# Nanobody variants against a PAAR domain-containing protein

The target was a PAAR domain-containing protein from Burkholderiaceae.

Target sequence (possibly one domain of the protein): MKSPIRKGDKLQHGGEVSSGSPWTEFLSKPLARKGDDAICDLHGPTVIDEGADHFADRDNKPFALDGHRCACGCQLISSLQNVHIE

Starting nanobody, numbered sequentially along the chain: EVQLVESGGGLVQPGGSLTLSCAASGFTSSINVMAWYRQAPGKKRELVAGIARNGLAIYMDSVKGRFTISRDNAKNSVYLQMNSLRAEDTAVYYCATDTSNTDGDRFIGDYDLWGQGTLVTVSS

Co-folded model of the target and the binder:
Amino acid sequence: MKSPIRKGDKLQHGGEVSSGSPWTEFLSKPLARKGDDAICDLHGPTVIDEGADHFADRDNKPFALDGHRCACGCQLISSLQNVHIE
Amino acid sequence: EVQLVESGGGLVQPGGSLTLSCAASGFTSSINVMAWYRQAPGKKRELVAGIARNGLAIYMDSVKGRFTISRDNAKNSVYLQMNSLRAEDTAVYYCATDTSNTDGDRFIGDYDLWGQGTLVTVSS
Repeated sequence: MKSPIRKGDKLQHGGEVSSGSPWTEFLSKPLARKGDDAICDLHGPTVIDEGADHFADRDNKPFALDGHRCACGCQLISSLQNVHIE
Repeated sequence: EVQLVESGGGLVQPGGSLTLSCAASGFTSSINVMAWYRQAPGKKRELVAGIARNGLAIYMDSVKGRFTISRDNAKNSVYLQMNSLRAEDTAVYYCATDTSNTDGDRFIGDYDLWGQGTLVTVSS
């Protein structure tokens, strides 16, 4: 069980997730998926490159979880550490 | 008219188990997100767990590993299996949903439809 990533969540070396689901939100912020955009302060524009094994959004993009990596190699940091998906 | 009706509350000893049920009636299609909240005396109502139509479940830390949310889309019903109950779990439990949400899977804090609640008391 791991915490979800939303638009606006941070990358490990700075930056943030810049896009998310058009359908699925938690507390008014879109959940992020594999393939969503991010801006890394260290590496510039990148995309989320990992997602959950068992759950995908309506467009078959797996939801991103805390600790998943972007294409640049940097990990995502969930702002929802007290929330768990399964 | 649309309604949510909770059942399954009662008095249980610490370490015990209960299953809460929430039956939705008057809906013409499956409900997207259904959630359980609880309110202890003198405290604000708090989210416990929620479940989307496709089975995606979320849990708050306070109940993770002890509670399991599930749903039966054919019956428009949601269930909360509560194990390893503690005195801190004593509260009125409410189910809730958003009647305006026909297409989104939104885990929000201000749902527009609520049941009347079912009391869970955990006491030795």

All structures and effects described here came from computational predictions, and none was measured.

## G104T

The swap G104T, in the binder's CDR3 loop, was expected to enhance affinity over the starting design. Glycine had only grazed target W23 and R58, whereas threonine rested against target W23 and E25. Its side chain probably covered surface that glycine could not reach. Although binder L47 lost contact with target F26, the swap was carried forward.

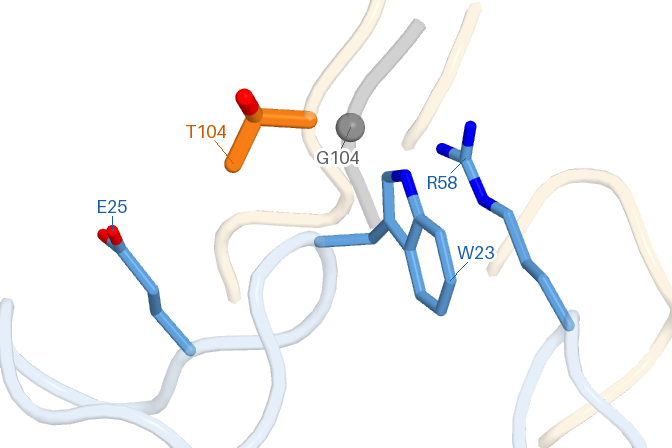
G104T beside target W23, E25 and R58, with the old side chain in gray, the new one in orange and target residues in blue. Here and below, any dashes link polar atoms that lie close in one sampled model; some don't hold up in repeat predictions, and the text doesn't count them.

## L56I

L56I, in CDR2, was predicted to impair binding relative to the best design so far. Leucine had nestled against a hydrophobic cluster of target F55, F63 and I85, but isoleucine reached only F63 and I85. The two side chains are equal in size and branch at different points, so shape seemed to matter here. Leucine stayed.

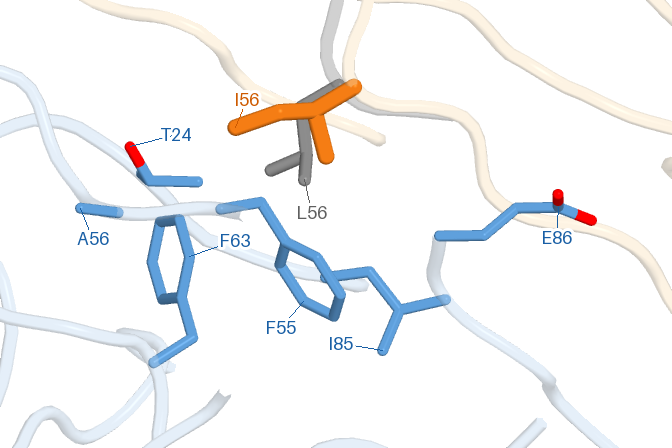
L56I among target F55, F63, I85 and their neighbors.

## I58V

Shortening another CDR2 residue with I58V was expected to leave affinity about the same. Valine touched target F26 and I85 just as isoleucine had, suggesting that the extra carbon contributed little. The swap was not kept.

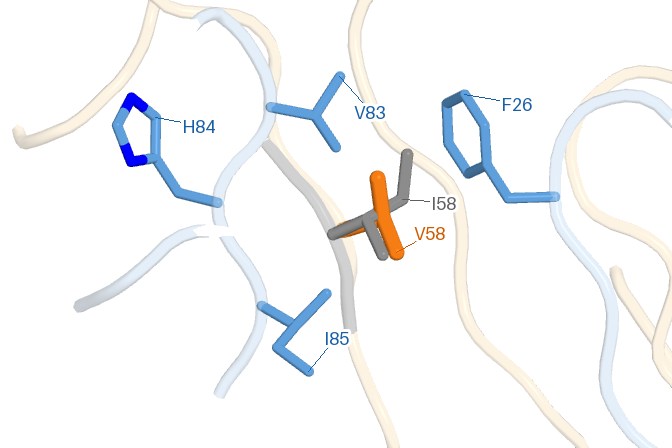
I58V with target F26, V83, H84 and I85.

## I58Q

The I58Q variant was expected to be a far weaker binder and was set aside. Isoleucine had lain against target F26 and I85, but with glutamine the nanobody could not be placed reliably, so the new contacts were unknown. A longer side chain ending in a polar amide may have been hard to accommodate on this hydrophobic surface.

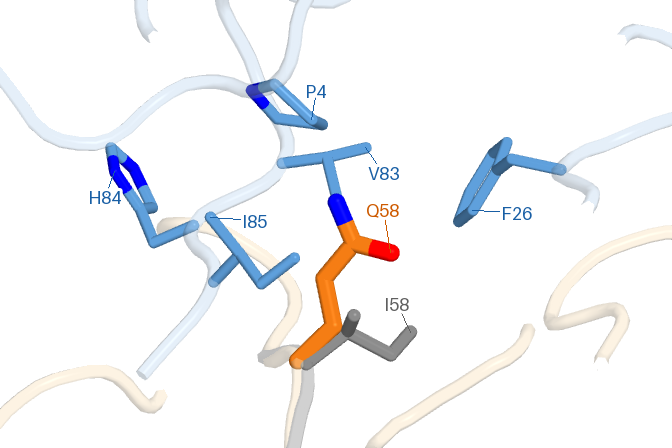
I58Q laid onto the earlier design's pose, with target P4, F26, V83, H84 and I85.

## F107Y

Adding a hydroxyl in CDR3 through F107Y was expected to reduce affinity. Phenylalanine had sat against target T24 and F26 while its backbone formed hydrogen bonds with the backbone of target E25 and L27. Tyrosine kept all of this except the bond to L27, and binder I58 also lost touch with target I85. Making room for the hydroxyl may have shifted the loop, which is one way a side chain can disturb a backbone bond. Phenylalanine was retained.

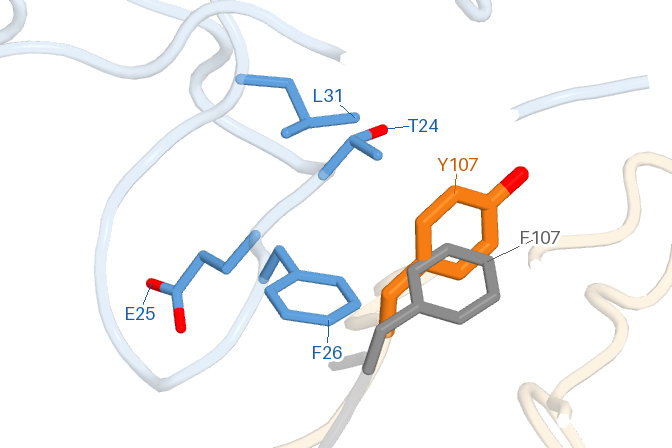
F107Y next to target T24, E25, F26 and L31.

## Y59F

Removing a hydroxyl in CDR2 through Y59F was predicted to make little difference to binding. Both residues made a backbone hydrogen bond with target H84 and leaned on target E86, so the hydroxyl appeared dispensable. Binder I58 again lost its contact with target I85, this time at no evident cost. The design kept tyrosine.

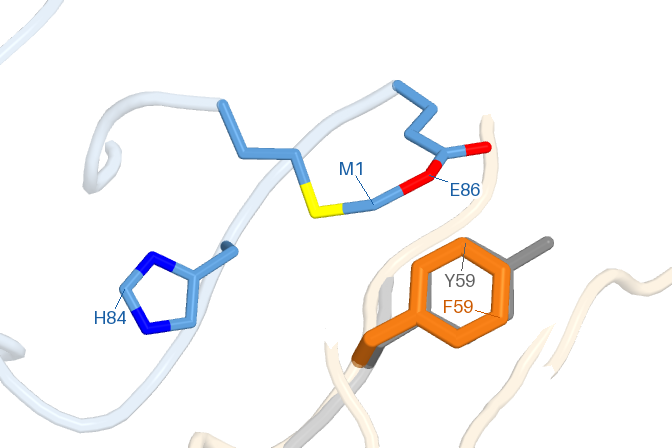
Y59F alongside target M1, H84 and E86.

## F107V

F107V was expected to hurt greatly. Valine still touched target F26 and bonded to the backbone of E25, but it lost phenylalanine's contact with T24 and the backbone bond to L27. In the binder, I108 took over bonding to target L27, while R106 no longer lay against target E25. These shifts suggested that the loop had rearranged around a side chain too small to replace the ring. The variant was dropped.

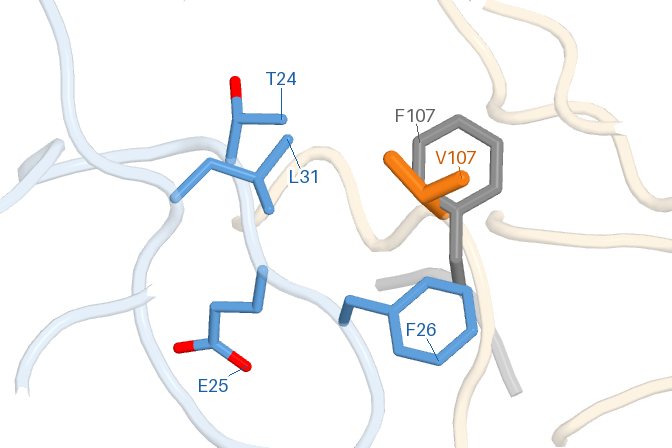
F107V with target T24, E25, F26 and L31.

## A57P

A57P, in CDR2, was predicted to improve binding. Alanine had made a backbone hydrogen bond with target E86. Proline, which has no backbone amide hydrogen, gave up that bond and settled against target F55, while binder I58 lost contact with target I85. Nonpolar contact with the aromatic ring, perhaps aided by a stiffer backbone, seemed to outweigh the losses. A57P joined G104T in the best design so far.

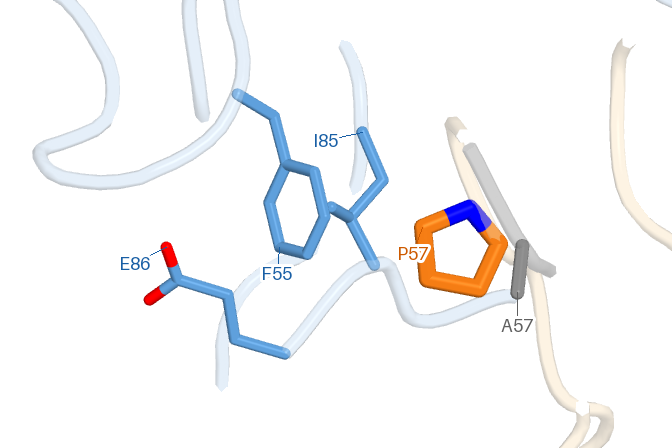
A57P near target F55, I85 and E86.

## R106Y

The CDR3 swap R106Y was expected to reduce affinity sharply. Arginine had both touched target E25 and formed a salt bridge with it, whereas tyrosine preserved only the touch. Losing the positive charge beside this acidic residue was the likeliest explanation, and arginine stayed.

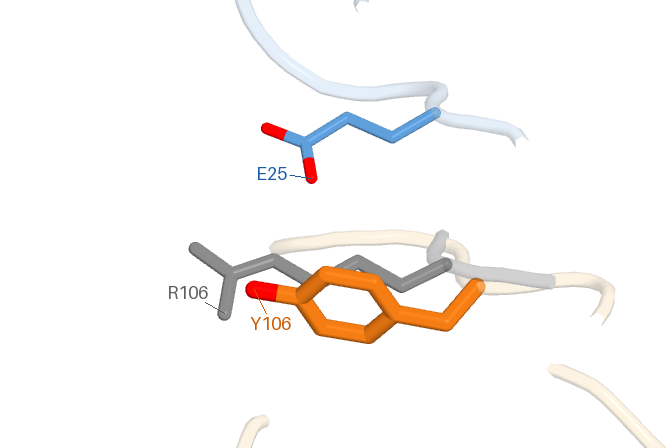
R106Y beside target E25.

## G109Y

G109Y, also in CDR3, was expected neither to help nor to hurt. Glycine had scarcely reached target L27, while tyrosine lay against both F26 and L27. Elsewhere, binder Y59 and T104 gained contacts with target M1 and E25, respectively, but binder D105 and R106 lost their close fit against target T24 and E25. The gains and losses may have cancelled, and the swap was not adopted.

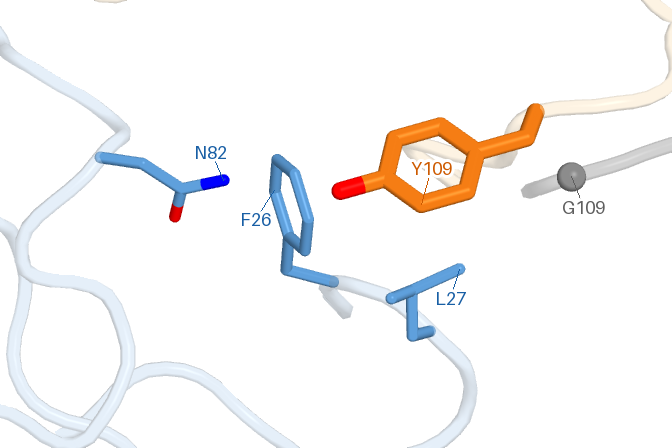
G109Y with target F26, L27 and N82.

## I108V

Trimming the adjacent CDR3 residue with I108V was predicted to leave binding essentially unchanged. Either side chain only brushed target L27, so there was probably little to lose. Binder Y59 gained a contact with target M1 without apparent benefit, and isoleucine remained.

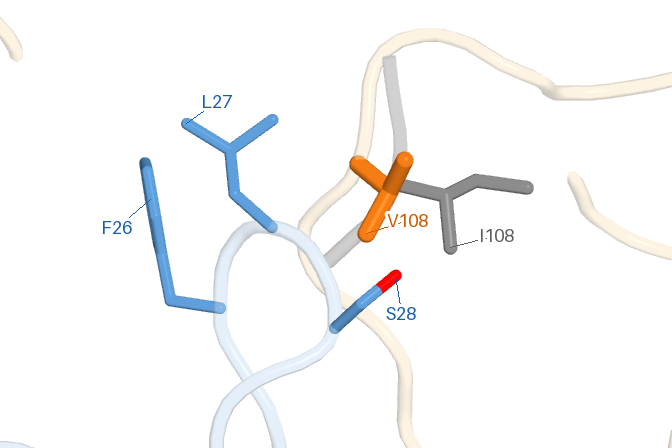
I108V near target F26, L27 and S28.

## F107M

With F107M, the nanobody was expected to be a weaker binder. Methionine preserved the contact with target F26 and the backbone bond to E25, but not the bond to L27. New contacts from binder T104 to target E25, and from binder I108 to target F26 and L27, did not compensate. Tyrosine, valine and methionine had all lost the same bond, suggesting that phenylalanine's shape held this backbone in position. The swap was discarded.

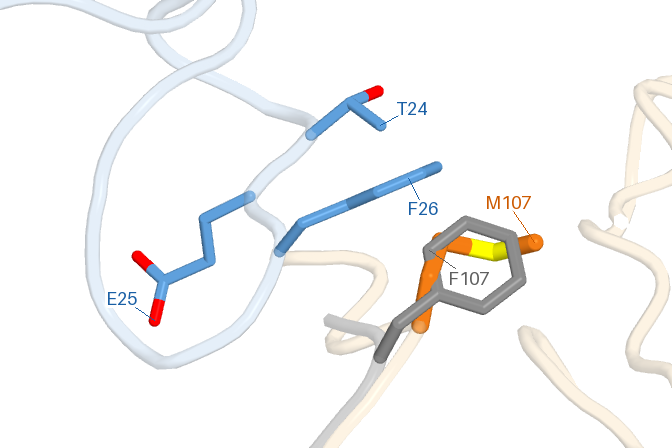
F107M next to target T24, E25 and F26.

## P57F

P57F was predicted to impair binding severely. Phenylalanine gave up proline's contact with target F55, lay against target E86 instead, and restored the backbone bond that alanine had made there. Binder N54 gained a hydrogen bond to target T24, and binder I58 traded target V83 for I85. The contacts alone did not explain so large an effect, though the bulky ring may have displaced CDR2. Proline, the only residue tried here that engaged F55, was kept.

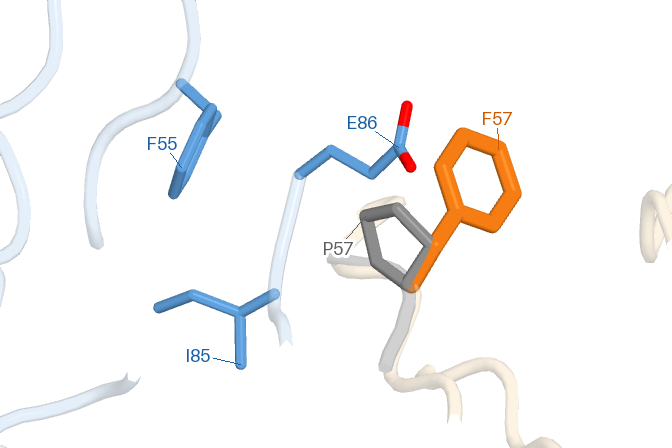
P57F with target F55, I85 and E86.

## G109D

Introducing an acidic side chain with G109D was expected to help. Aspartate rested against target L27, which glycine had only skimmed, and binder Y59 gained contact with target M1. The G109Y variant had made both contacts without a net gain, so they did not fully explain the result. The smaller aspartate may have reached L27 with less disturbance to the rest of CDR3. G109D was carried forward with G104T and A57P.

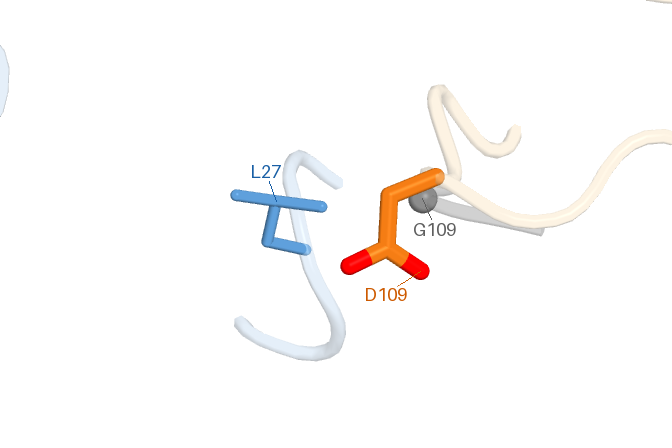
G109D beside target L27.

## I58T

The I58T variant was expected to bind about as well as the best design so far. Threonine kept isoleucine's contacts, at this stage with target F26 and V83, and binder Y59 gained one with target E86. Like valine and isoleucine, threonine branches close to the backbone. Its tolerance suggested that glutamine's trouble had involved length or shape, and not polarity alone. Isoleucine was retained.

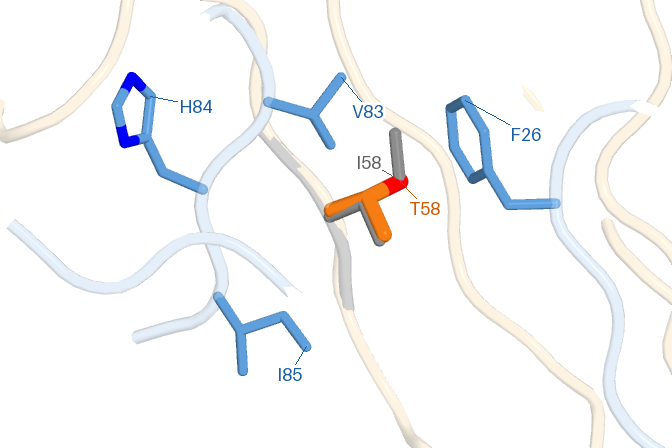
I58T among target F26, V83, H84 and I85.

## Y59N

Replacing the aromatic ring through Y59N was predicted to have no clear effect on binding. Asparagine maintained tyrosine's contact with target M1 and its backbone hydrogen bond with target H84. Together with Y59F, this suggested that the position contributed mainly through its backbone. The swap was not kept.

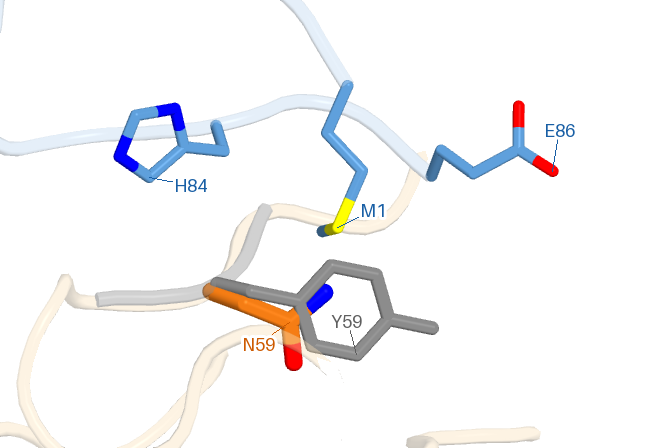
Y59N alongside target M1, H84 and E86.

## The best design and what the target favored

The best design overall carried G104T, A57P and G109D. It was expected to be a far stronger binder than the starting nanobody, and its interface was predicted with confidence.

Final sequence: EVQLVESGGGLVQPGGSLTLSCAASGFTSSINVMAWYRQAPGKKRELVAGIARNGLPIYMDSVKGRFTISRDNAKNSVYLQMNSLRAEDTAVYYCATDTSNTDTDRFIDDYDLWGQGTLVTVSS

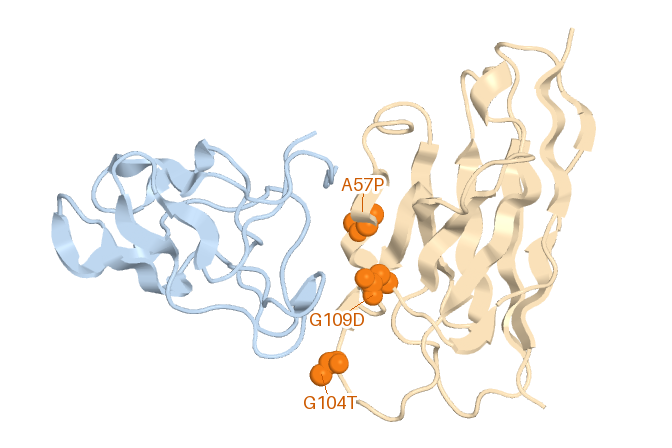
The whole final complex, with the target in pale blue, the binder in pale orange and the side chains that differ from the start as orange spheres.

The predictions favored a binder that paired its backbone with two stretches of the target. In CDR3, D105 and F107 bonded to target W23, E25 and L27, while CDR2 Y59 and framework D61 bonded to target H84 and N82. Binder D103 and D105 also formed salt bridges with target R58, although no swap tested them.

In CDR3, the predictions preferred phenylalanine at 107 against target F26, threonine at 104 against W23 and aspartate at 109 against L27. They also strongly preferred arginine to tyrosine at 106 beside target E25, even though that salt bridge was absent from the final model. In CDR2, they favored leucine at 56 and proline at 57 on the hydrophobic patch around target F55, with a compact side chain branched near the backbone at 58. Binder positions 59 and 108 tolerated the swaps tried.

The predictions weighed most heavily against glutamine at 58, phenylalanine at 57, tyrosine at 106 and valine at 107, and even conservative swaps at 56 and 107 were expected to hurt. Overall, they favored side chains shaped to fit the target's hydrophobic surface while preserving CDR3's backbone pairing, and extra contacts alone did not reliably raise predicted affinity.